# Mutating a nanobody against a DUF5940 domain-containing protein

The target was a DUF5940 domain-containing protein.

Target sequence: MKFQGHLKSGMPILEDVLGGAAALVEADDGISPRIRLDGVGRHKVSAGGSNPAVMEALAVEPLARLGLPTTAVDDYATELHNPEVTEPQGSGNVPERNYRTIAALAARRGDISKDDIGAFAAERGMPGYSPTQGHLASSLCYLPHAVDRLTTGGANRVMLIAKGSLFLGRMCQLSDGMSVLLERNGLTHEP

Starting nanobody, numbered sequentially rather than by an antibody scheme: QVQLVESGGALVQPGGSLRLSCAASGFTISRANMRWYRQAPGKEREWVAYIRYGNFGTSYEDSVKGRFTISRDDARNTVYLQMNSLKPEDTAVYYCAKVTTGESGLQSYSWGQGTQVTVSS

This is the structural model for those sequences.
Amino acid sequence: MKFQGHLKSGMPILEDVLGGAAALVEADDGISPRIRLDGVGRHKVSAGGSNPAVMEALAVEPLARLGLPTTAVDDYATELHNPEVTEPQGSGNVPERNYRTIAALAARRGDISKDDIGAFAAERGMPGYSPTQGHLASSLCYLPHAVDRLTTGGANRVMLIAKGSLFLGRMCQLSDGMSVLLERNGLTHEP
Amino acid sequence: QVQLVESGGALVQPGGSLRLSCAASGFTISRANMRWYRQAPGKEREWVAYIRYGNFGTSYEDSVKGRFTISRDDARNTVYLQMNSLKPEDTAVYYCAKVTTGESGLQSYSWGQGTQVTVSS
């Protein structure tokens, strides 16, 4: 399903809303999608504030630790900030920038050719946007879709990526990030 | 054996329109994401458009946004590229592609033979 900006669809942008998300996590049952505890990404603002540095720490480094290329992840779900909100504010299209940053890093590693940066971002970035801007909750809002895709075989791996604003990171150094790798159960992967 | 056959390429004048078709066999497109690429003479192949299976969305290279529309007909196992407001810069061989990613992340491409689009006055 494609997330839509409400300005194009007539749906209102949601403002002044506090939201949360939670997931029940259980022991691996051999069937359900699983969390790769050895694939958690962490980024501290003190380790570098540029978008490439953030995505290196959150997306690339955990996969490198597991011996996996960036193409092993079918869905990268970052912040789903609505560009109809963020572009007038000067932040641009944040999700698209995040996906293209991951794609550029994939090309730099040799996982894809540079000619496929656009296709990588289109295929592995999430289609659509939330009706507002929100950080951690936005990536967790993808979780039900991720579980469905991992259960039905539409995806082998999904990475949920949460990062804070680089602006807030510069001002208060409270904008750490984290990523979690989800996997279809029963996968066999080659070295 | 996956096969992709493109058709619909032609000579058209600037500002004209064409609709390309990609007939697939050996797999069903209903569960596949499909892509269009193009390659102009002496240039590298470039991505043009991407369509997810179902109603999960489309995406386009910046130079064709608003002019090209990718679509799918799962019942006919066919992908389309509607090209409007064609420019001489759109002259290329157009290829349909399926990309399969294995569990390890290794990618395998299946290409069609291509169809020639020429935009000239």
């Amino acid at each position: 399903m494609k997330f839509q900006g409400h300005l194009k669809s007539g749906m209102p942008i949601l403002e002044d809303v506090l939201g949360g998300a939670a997931a029940l996590v259980e022991a691996d049952d051999g069937i359900s999608p699983r969390i790769r505890l050895d694939g958690v990404g962490r980024h501290k603002v003190s380790a570098g504030g540029s978008n490439p540095a953030v995505m290196e720490a959150l997306a690339v480094e955990p996969l490198a630790r597991l011996g996996l290329p960036t193409t092993a992840v079918d869905d990268y779900a970052t912040e789903l900030h609505n560009p109809e909100v963020t572009e007038p504010q000067g932040s641009g299209n944040v999700p698209e920038r995040n996906y293209r940053t991951i794609a550029a890093l994939a090309a730099r590693r040799g996982d894809i050719s540079k000619d496929d940066i656009g296709a990588f971002a289109a295929e592995r970035g999430m289609p659509g946007y939330s009706p507002t801007q929100g950080h951690l909750a936005s990536s967790l809002c993808y979780l039900p879709h991720a579980v469905d895709r991992l259960t039905t075989g539409g995806a082998n791996r999904v990475m949920l990526i949460a990062k804070g604003s680089l602006f807030l990171g510069r001002m208060c150094q409270l904008s750490d990030g984290m990523s979690v790798l989800l996997e279809r159960n029963g996968l066999t992967h080659e070295p | 054996q996956v096969q992709l056959v493109e058709s619909g390429g032609a000579l058209v004048q600037p500002g004209g329109s064409l609709r390309l078709s990609c007939a697939a066999s050996g797999f069903t497109i209903s569960r596949a994401n499909m892509r269009w690429y193009r390659q102009a003479p002496g240039k590298e192949r470039e991505w043009v458009a991407y369509i997810r299976y179902g109603n999960f969305g489309t995406s386009y290279e910046d130079s064709v946004k608003g002019r090209f529309t990718i679509s799918r007909d799962d019942a006919r196992n066919t992908v389309y590229l509607q090209m409007n407001s064609l420019k001489p810069e759109d002259t290329a061989v157009y290829y349909c592609a399926k990309v399969t990613t294995g569990e390890s992340g290794l990618q395998s491409y299946s290409w069609g033979q291509g169809t020639q689009v020429t935009v000239s006055s």

All structures and binding changes described here were computed, and none was measured in the lab.

## Round 1: Gly102→Ser

Gly102→Ser was flagged by the model as probably tighter than the starting design. In the binder's CDR3, Gly102 had only grazed the target's Asn156, and serine made no lasting target contact. Binder Thr101 also lost its hydrogen bond to target Arg124, so the contacts did not explain the gain. This variant became the template, the best design so far and the base for the next mutation.

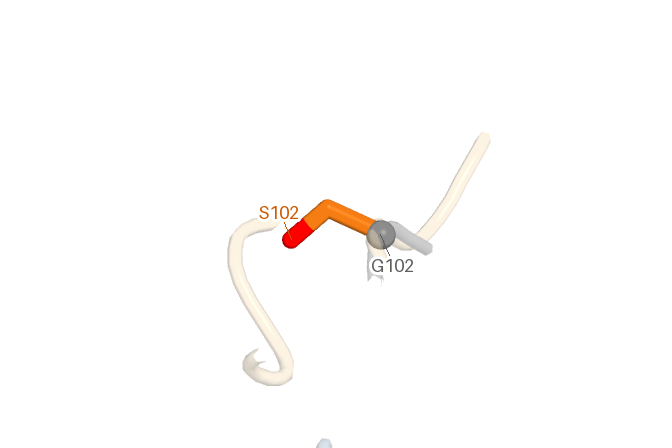
Gly102→Ser, with the old residue in gray and the new in orange; target residues, blue in close-ups, are too distant to appear here. These views use one predicted model apiece and draw its polar contacts as dashes; the description keeps to bonds found in a majority of the models.

## Round 2: Tyr109→Arg

For Tyr109→Arg, the model expected binding to hold about level. The CDR3 tyrosine had hydrogen bonded to Asp116 in a target loop. Arginine formed salt bridges with the target's Asp115 and Asp116 and a hydrogen bond to its Ser113. A positive charge suited this acidic patch on paper, but other contacts shifted too, including the loss of a hydrogen bond from binder Arg52 to the backbone of target Gly125. Gains and losses may have cancelled, and the template kept Tyr109.

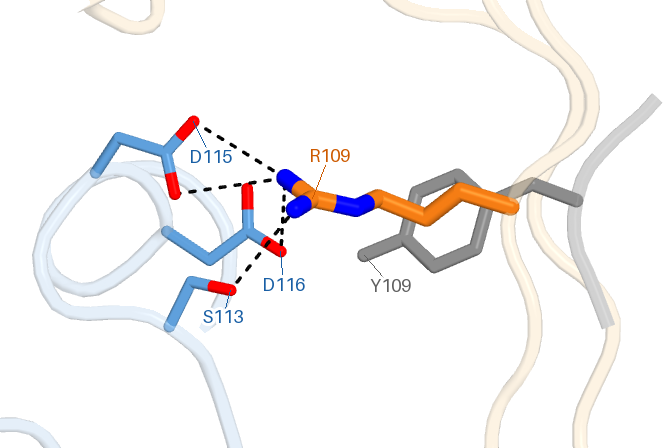
Tyr109→Arg with the target's Ser113, Asp115 and Asp116.

## Round 3: Thr101→Tyr

Going by the prediction, Thr101→Tyr probably left the binder holding the target far less tightly. This CDR3 threonine had only brushed the target's Thr71 and Arg124, yet with tyrosine the model could not place the binder reliably. A large ring may not have fitted so close to those helical residues. Thr101 stayed.

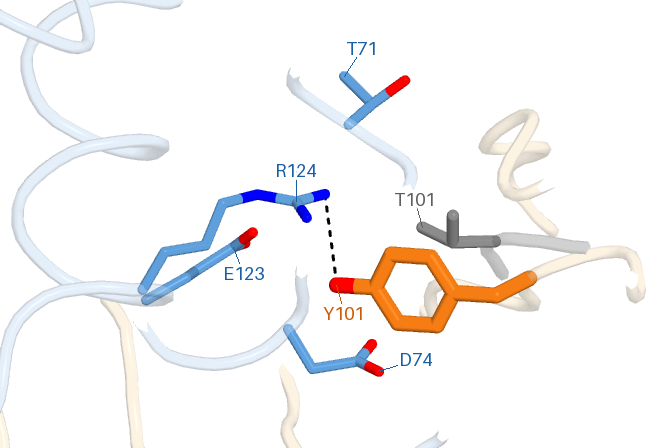
Thr101→Tyr with the target's Thr71, Asp74, Glu123 and Arg124.

## Round 4: Gly57→Tyr

The complex with the Gly57→Tyr variant was predicted to be tighter than the template's. Glycine at this CDR2 position had made no stable target contact, whereas tyrosine lay against the target's Ala122 and Pro127. Binder Arg52 also picked up contact with that proline, while binder Trp47 lost touch with the alanine. Both target residues offer nonpolar surface that suits an aromatic ring, and covering it plausibly gave the gain. Tyr57 joined Ser102 in the template.

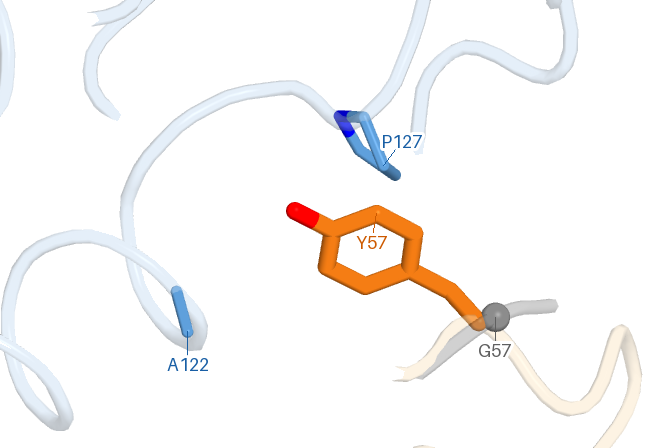
Gly57→Tyr with the target's Ala122 and Pro127.

## Round 5: Gly105→Asn

Under Gly105→Asn, the computed affinity moved sharply downward. Gly105, in CDR3, had hydrogen bonded through its backbone to the target's Thr71, and the asparagine variant had no dependable bound structure. Glycine allows close approaches and backbone angles that other residues find difficult, and either could have mattered here. The mutation was dropped.

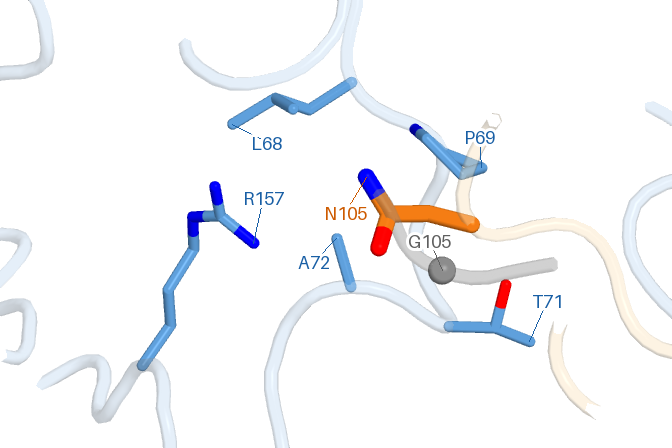
Gly105→Asn with the target's Leu68, Pro69, Thr71, Ala72 and Arg157.

## Round 6: Ser59→Tyr

The model flagged Ser59→Tyr as probably looser than the template. The CDR2 serine had just reached the target's Ala122, and tyrosine rested against it, as did binder Trp47 once more. However, binder Tyr57 came off that alanine and hydrogen bonded to the backbone of target Pro127. Binder Arg52 lost both its hydrogen bond to the alanine's backbone and its contact with the proline. The added ring seemed to compete with its neighbors for surface they already used, so Ser59 was retained.

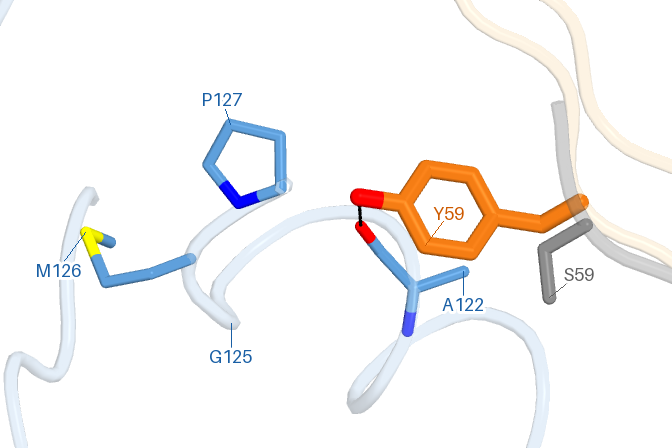
Ser59→Tyr with the target's Ala122, Gly125, Met126 and Pro127.

## Round 7: Glu103→His

For Glu103→His, binding was expected to fall. This CDR3 glutamate had made a salt bridge with the target's Arg184 and a hydrogen bond to the backbone of its Thr188. Histidine lost both, although it kept the backbone hydrogen bond to target Arg157, stayed against target Leu187 and added contact with target Asn156. The likeliest cost was the negative charge, which histidine cannot supply opposite an arginine. The template kept Glu103.

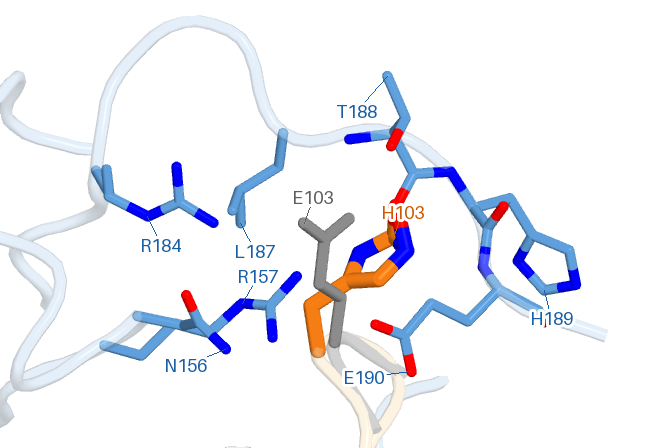
Glu103→His with target residues including Asn156, Arg157, Arg184, Leu187 and Thr188.

## Round 8: Arg52→Ser

Arg52→Ser probably left the binder less tightly bound, according to the model. From CDR2, arginine had hydrogen bonded to the backbone of the target's Ala122 and Glu123 and leaned on its Pro127. Serine made no persistent target contact, and renewed contact between binder Trp47 and target Ala122 did not compensate. Backbone carbonyls near the end of a helix are good partners for a long, positively charged donor, and serine was presumably too short to reach them. Arg52 stayed.

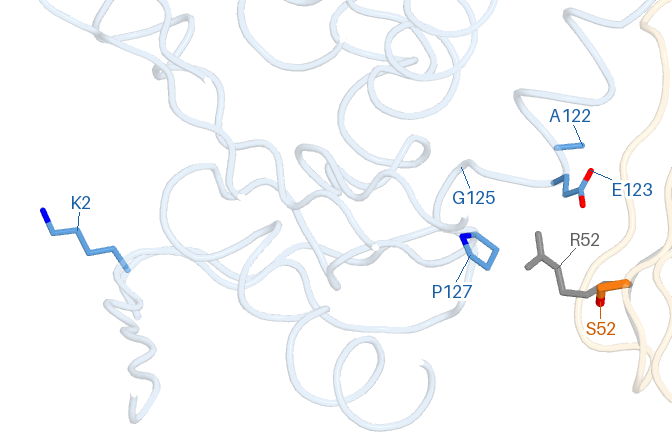
Arg52→Ser with the target's Lys2, Ala122, Glu123, Gly125 and Pro127.

## Round 9: Gly105→Arg

The modelled complex with the Gly105→Arg variant was far weaker than the template's. Where glycine had made its backbone hydrogen bond to target Thr71, arginine gave no trustworthy arrangement from which to read contacts. Taken with asparagine, this suggested a problem of space or loop shape more than of charge. The template was unchanged.

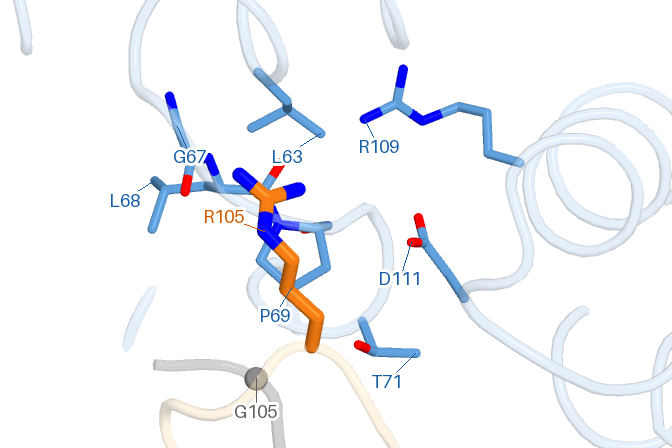
Gly105→Arg laid onto the template's pose, with target residues including Gly67, Leu68, Pro69 and Thr71.

## Round 10: Gly105→Leu

Under Gly105→Leu, predicted affinity dropped steeply. The model could not settle on how this variant sat, so nothing could be seen to replace glycine's bond to target Thr71. A hydrophobic side chain thus fared like the polar and charged ones, which argued against polarity as the cause. Leucine was not carried forward.

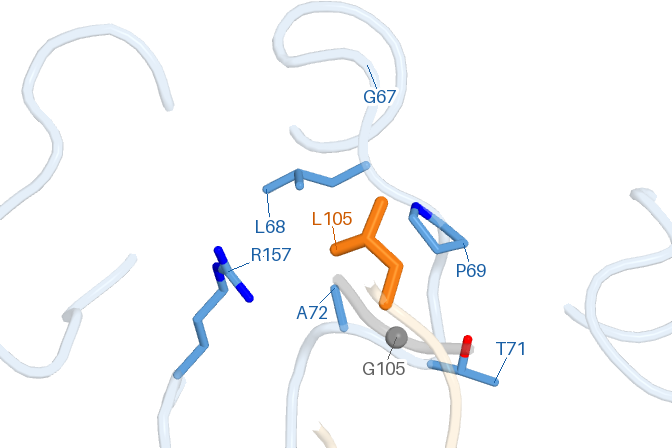
Gly105→Leu with the target's Gly67, Leu68, Pro69, Thr71, Ala72 and Arg157.

## Round 11: Gln107→Gly

Gln107→Gly was flagged in the prediction as probably much looser than the template. The CDR3 glutamine had rested against target Thr71, the same residue held by the backbone of binder Gly105. Without that side chain, the binder's placement became uncertain. Glycine may have both removed useful packing and made the loop too flexible. Gln107 was kept.

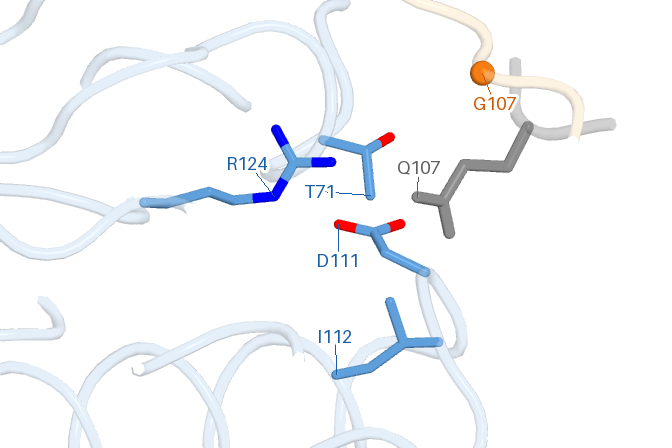
Gln107→Gly with the target's Thr71, Asp111, Ile112 and Arg124.

## Round 12: Gly105→Gln

For Gly105→Gln, the model expected binding to fall a long way. Glutamine carries asparagine's amide on a longer, more flexible arm, but it too produced no reliable complex. The extra reach apparently could not substitute for glycine's close backbone approach to target Thr71, and the mutation was set aside.

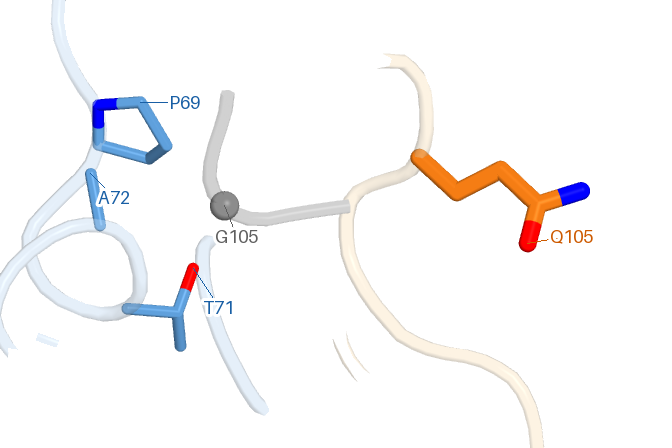
Gly105→Gln laid onto the template's pose, with the target's Pro69, Thr71 and Ala72.

## Round 13: Gly105→Val

As modelled, Gly105→Val probably left the binder gripping the target much less tightly. Again, the arrangement with a backbone bond to target Thr71 gave way to an uncertain one. Valine is fairly compact, but it branches next to the backbone and restricts its angles, so the result fitted a need for either glycine's size or its freedom. Gly105 remained.

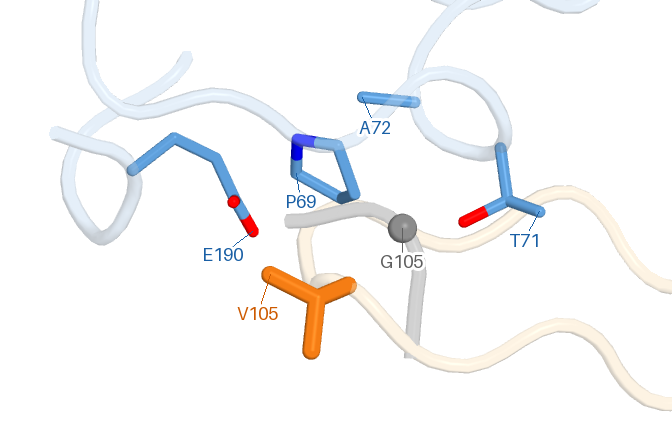
Gly105→Val with the target's Pro69, Thr71, Ala72 and Glu190.

## Round 14: Tyr50→Val

The complex between the target and the Tyr50→Val variant was computed to be tighter than the template's. The CDR2 tyrosine had lain against Ala122 and Glu123 on a target helix, and valine touched only the glutamate. Meanwhile, the binder's Asn33 and Arg52 both gained packing against that glutamate, while binder Glu103 lost its hydrogen bond to the backbone of target Thr188. Removing the bulky ring may have let its neighbors settle more closely around the helix. Val50 entered the template.

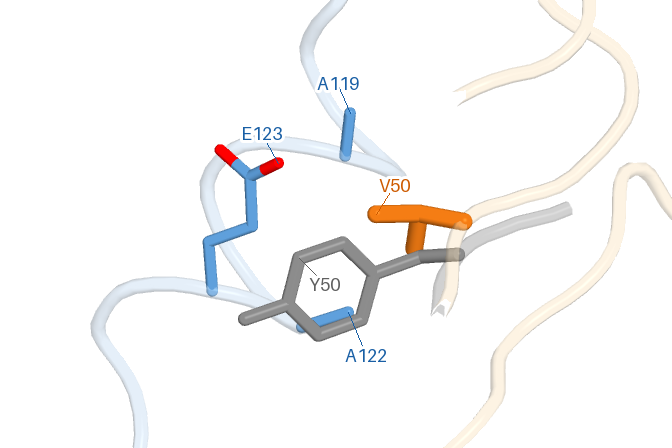
Tyr50→Val with the target's Ala119, Ala122 and Glu123.

## Round 15: Ser104→Trp

Under Ser104→Trp, the predicted affinity hardly moved. The CDR3 serine had touched only the target's Glu190, while tryptophan spread across its Thr188, His189 and Glu190. These loop residues lie at the very end of the target chain, which may be too mobile or exposed to reward extra contact. Ser104 stayed.

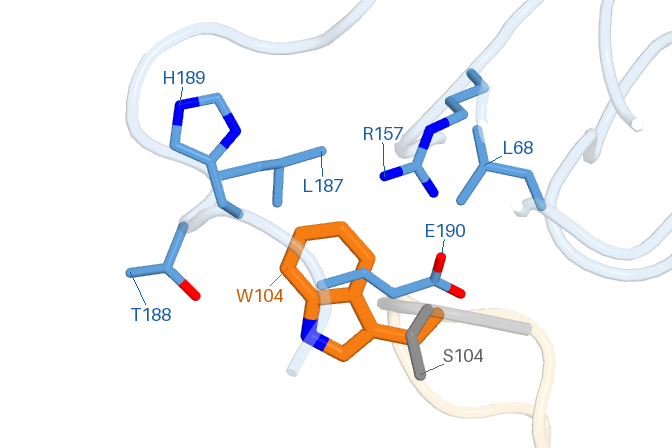
Ser104→Trp with target residues including Leu187, Thr188, His189 and Glu190.

## The design with Gly102→Ser, Gly57→Tyr and Tyr50→Val

The best design overall carried these three mutations. It was predicted to bind far better than the starting nanobody, and its interface was modelled with confidence.

Final sequence: QVQLVESGGALVQPGGSLRLSCAASGFTISRANMRWYRQAPGKEREWVAVIRYGNFYTSYEDSVKGRFTISRDDARNTVYLQMNSLKPEDTAVYYCAKVTTSESGLQSYSWGQGTQVTVSS

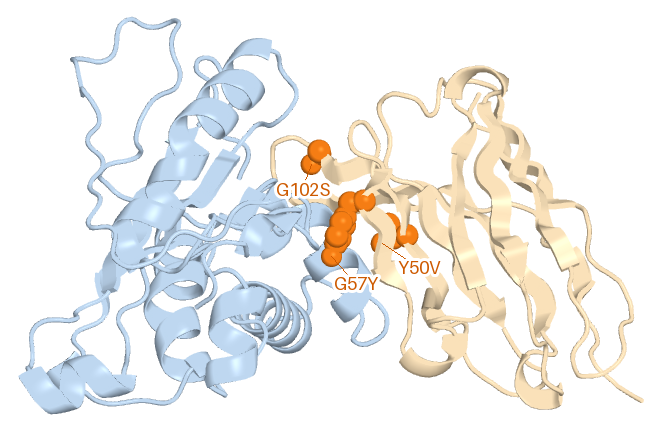
The final complex, with the target pale blue, the binder pale orange and the side chains of binder Val50, Tyr57 and Ser102 as orange spheres.

## What this target wants from a binder

Along the target's stretch from Ala122 to Pro127, the predictions favored a fitted set of CDR2 side chains: a long hydrogen bond donor at Arg52, an aromatic ring at Tyr57 and a compact nonpolar residue at Val50. Tyrosine helped at binder position 57, but smaller residues did better at 50 and 59.

Nearby, binder Arg35 formed salt bridges with the target's Asp116 and Glu123, binder Tyr37 and Tyr109 hydrogen bonded to that aspartate, and binder Trp47 covered the target's Gly118 and Ala119. Of these four, only Tyr109 was varied, with arginine doing about as well, so the case for the others rested on modelled contacts alone.

In CDR3, the predictions favored a negative charge at Glu103, facing target Arg184, and serine over glycine at 102 for reasons the contacts left open. Added bulk at binder position 104 brought no clear benefit. The mutations most worth avoiding clustered around target Thr71: a large ring in place of binder Thr101, removal of the binder's Gln107 side chain, and every replacement tried for binder Gly105.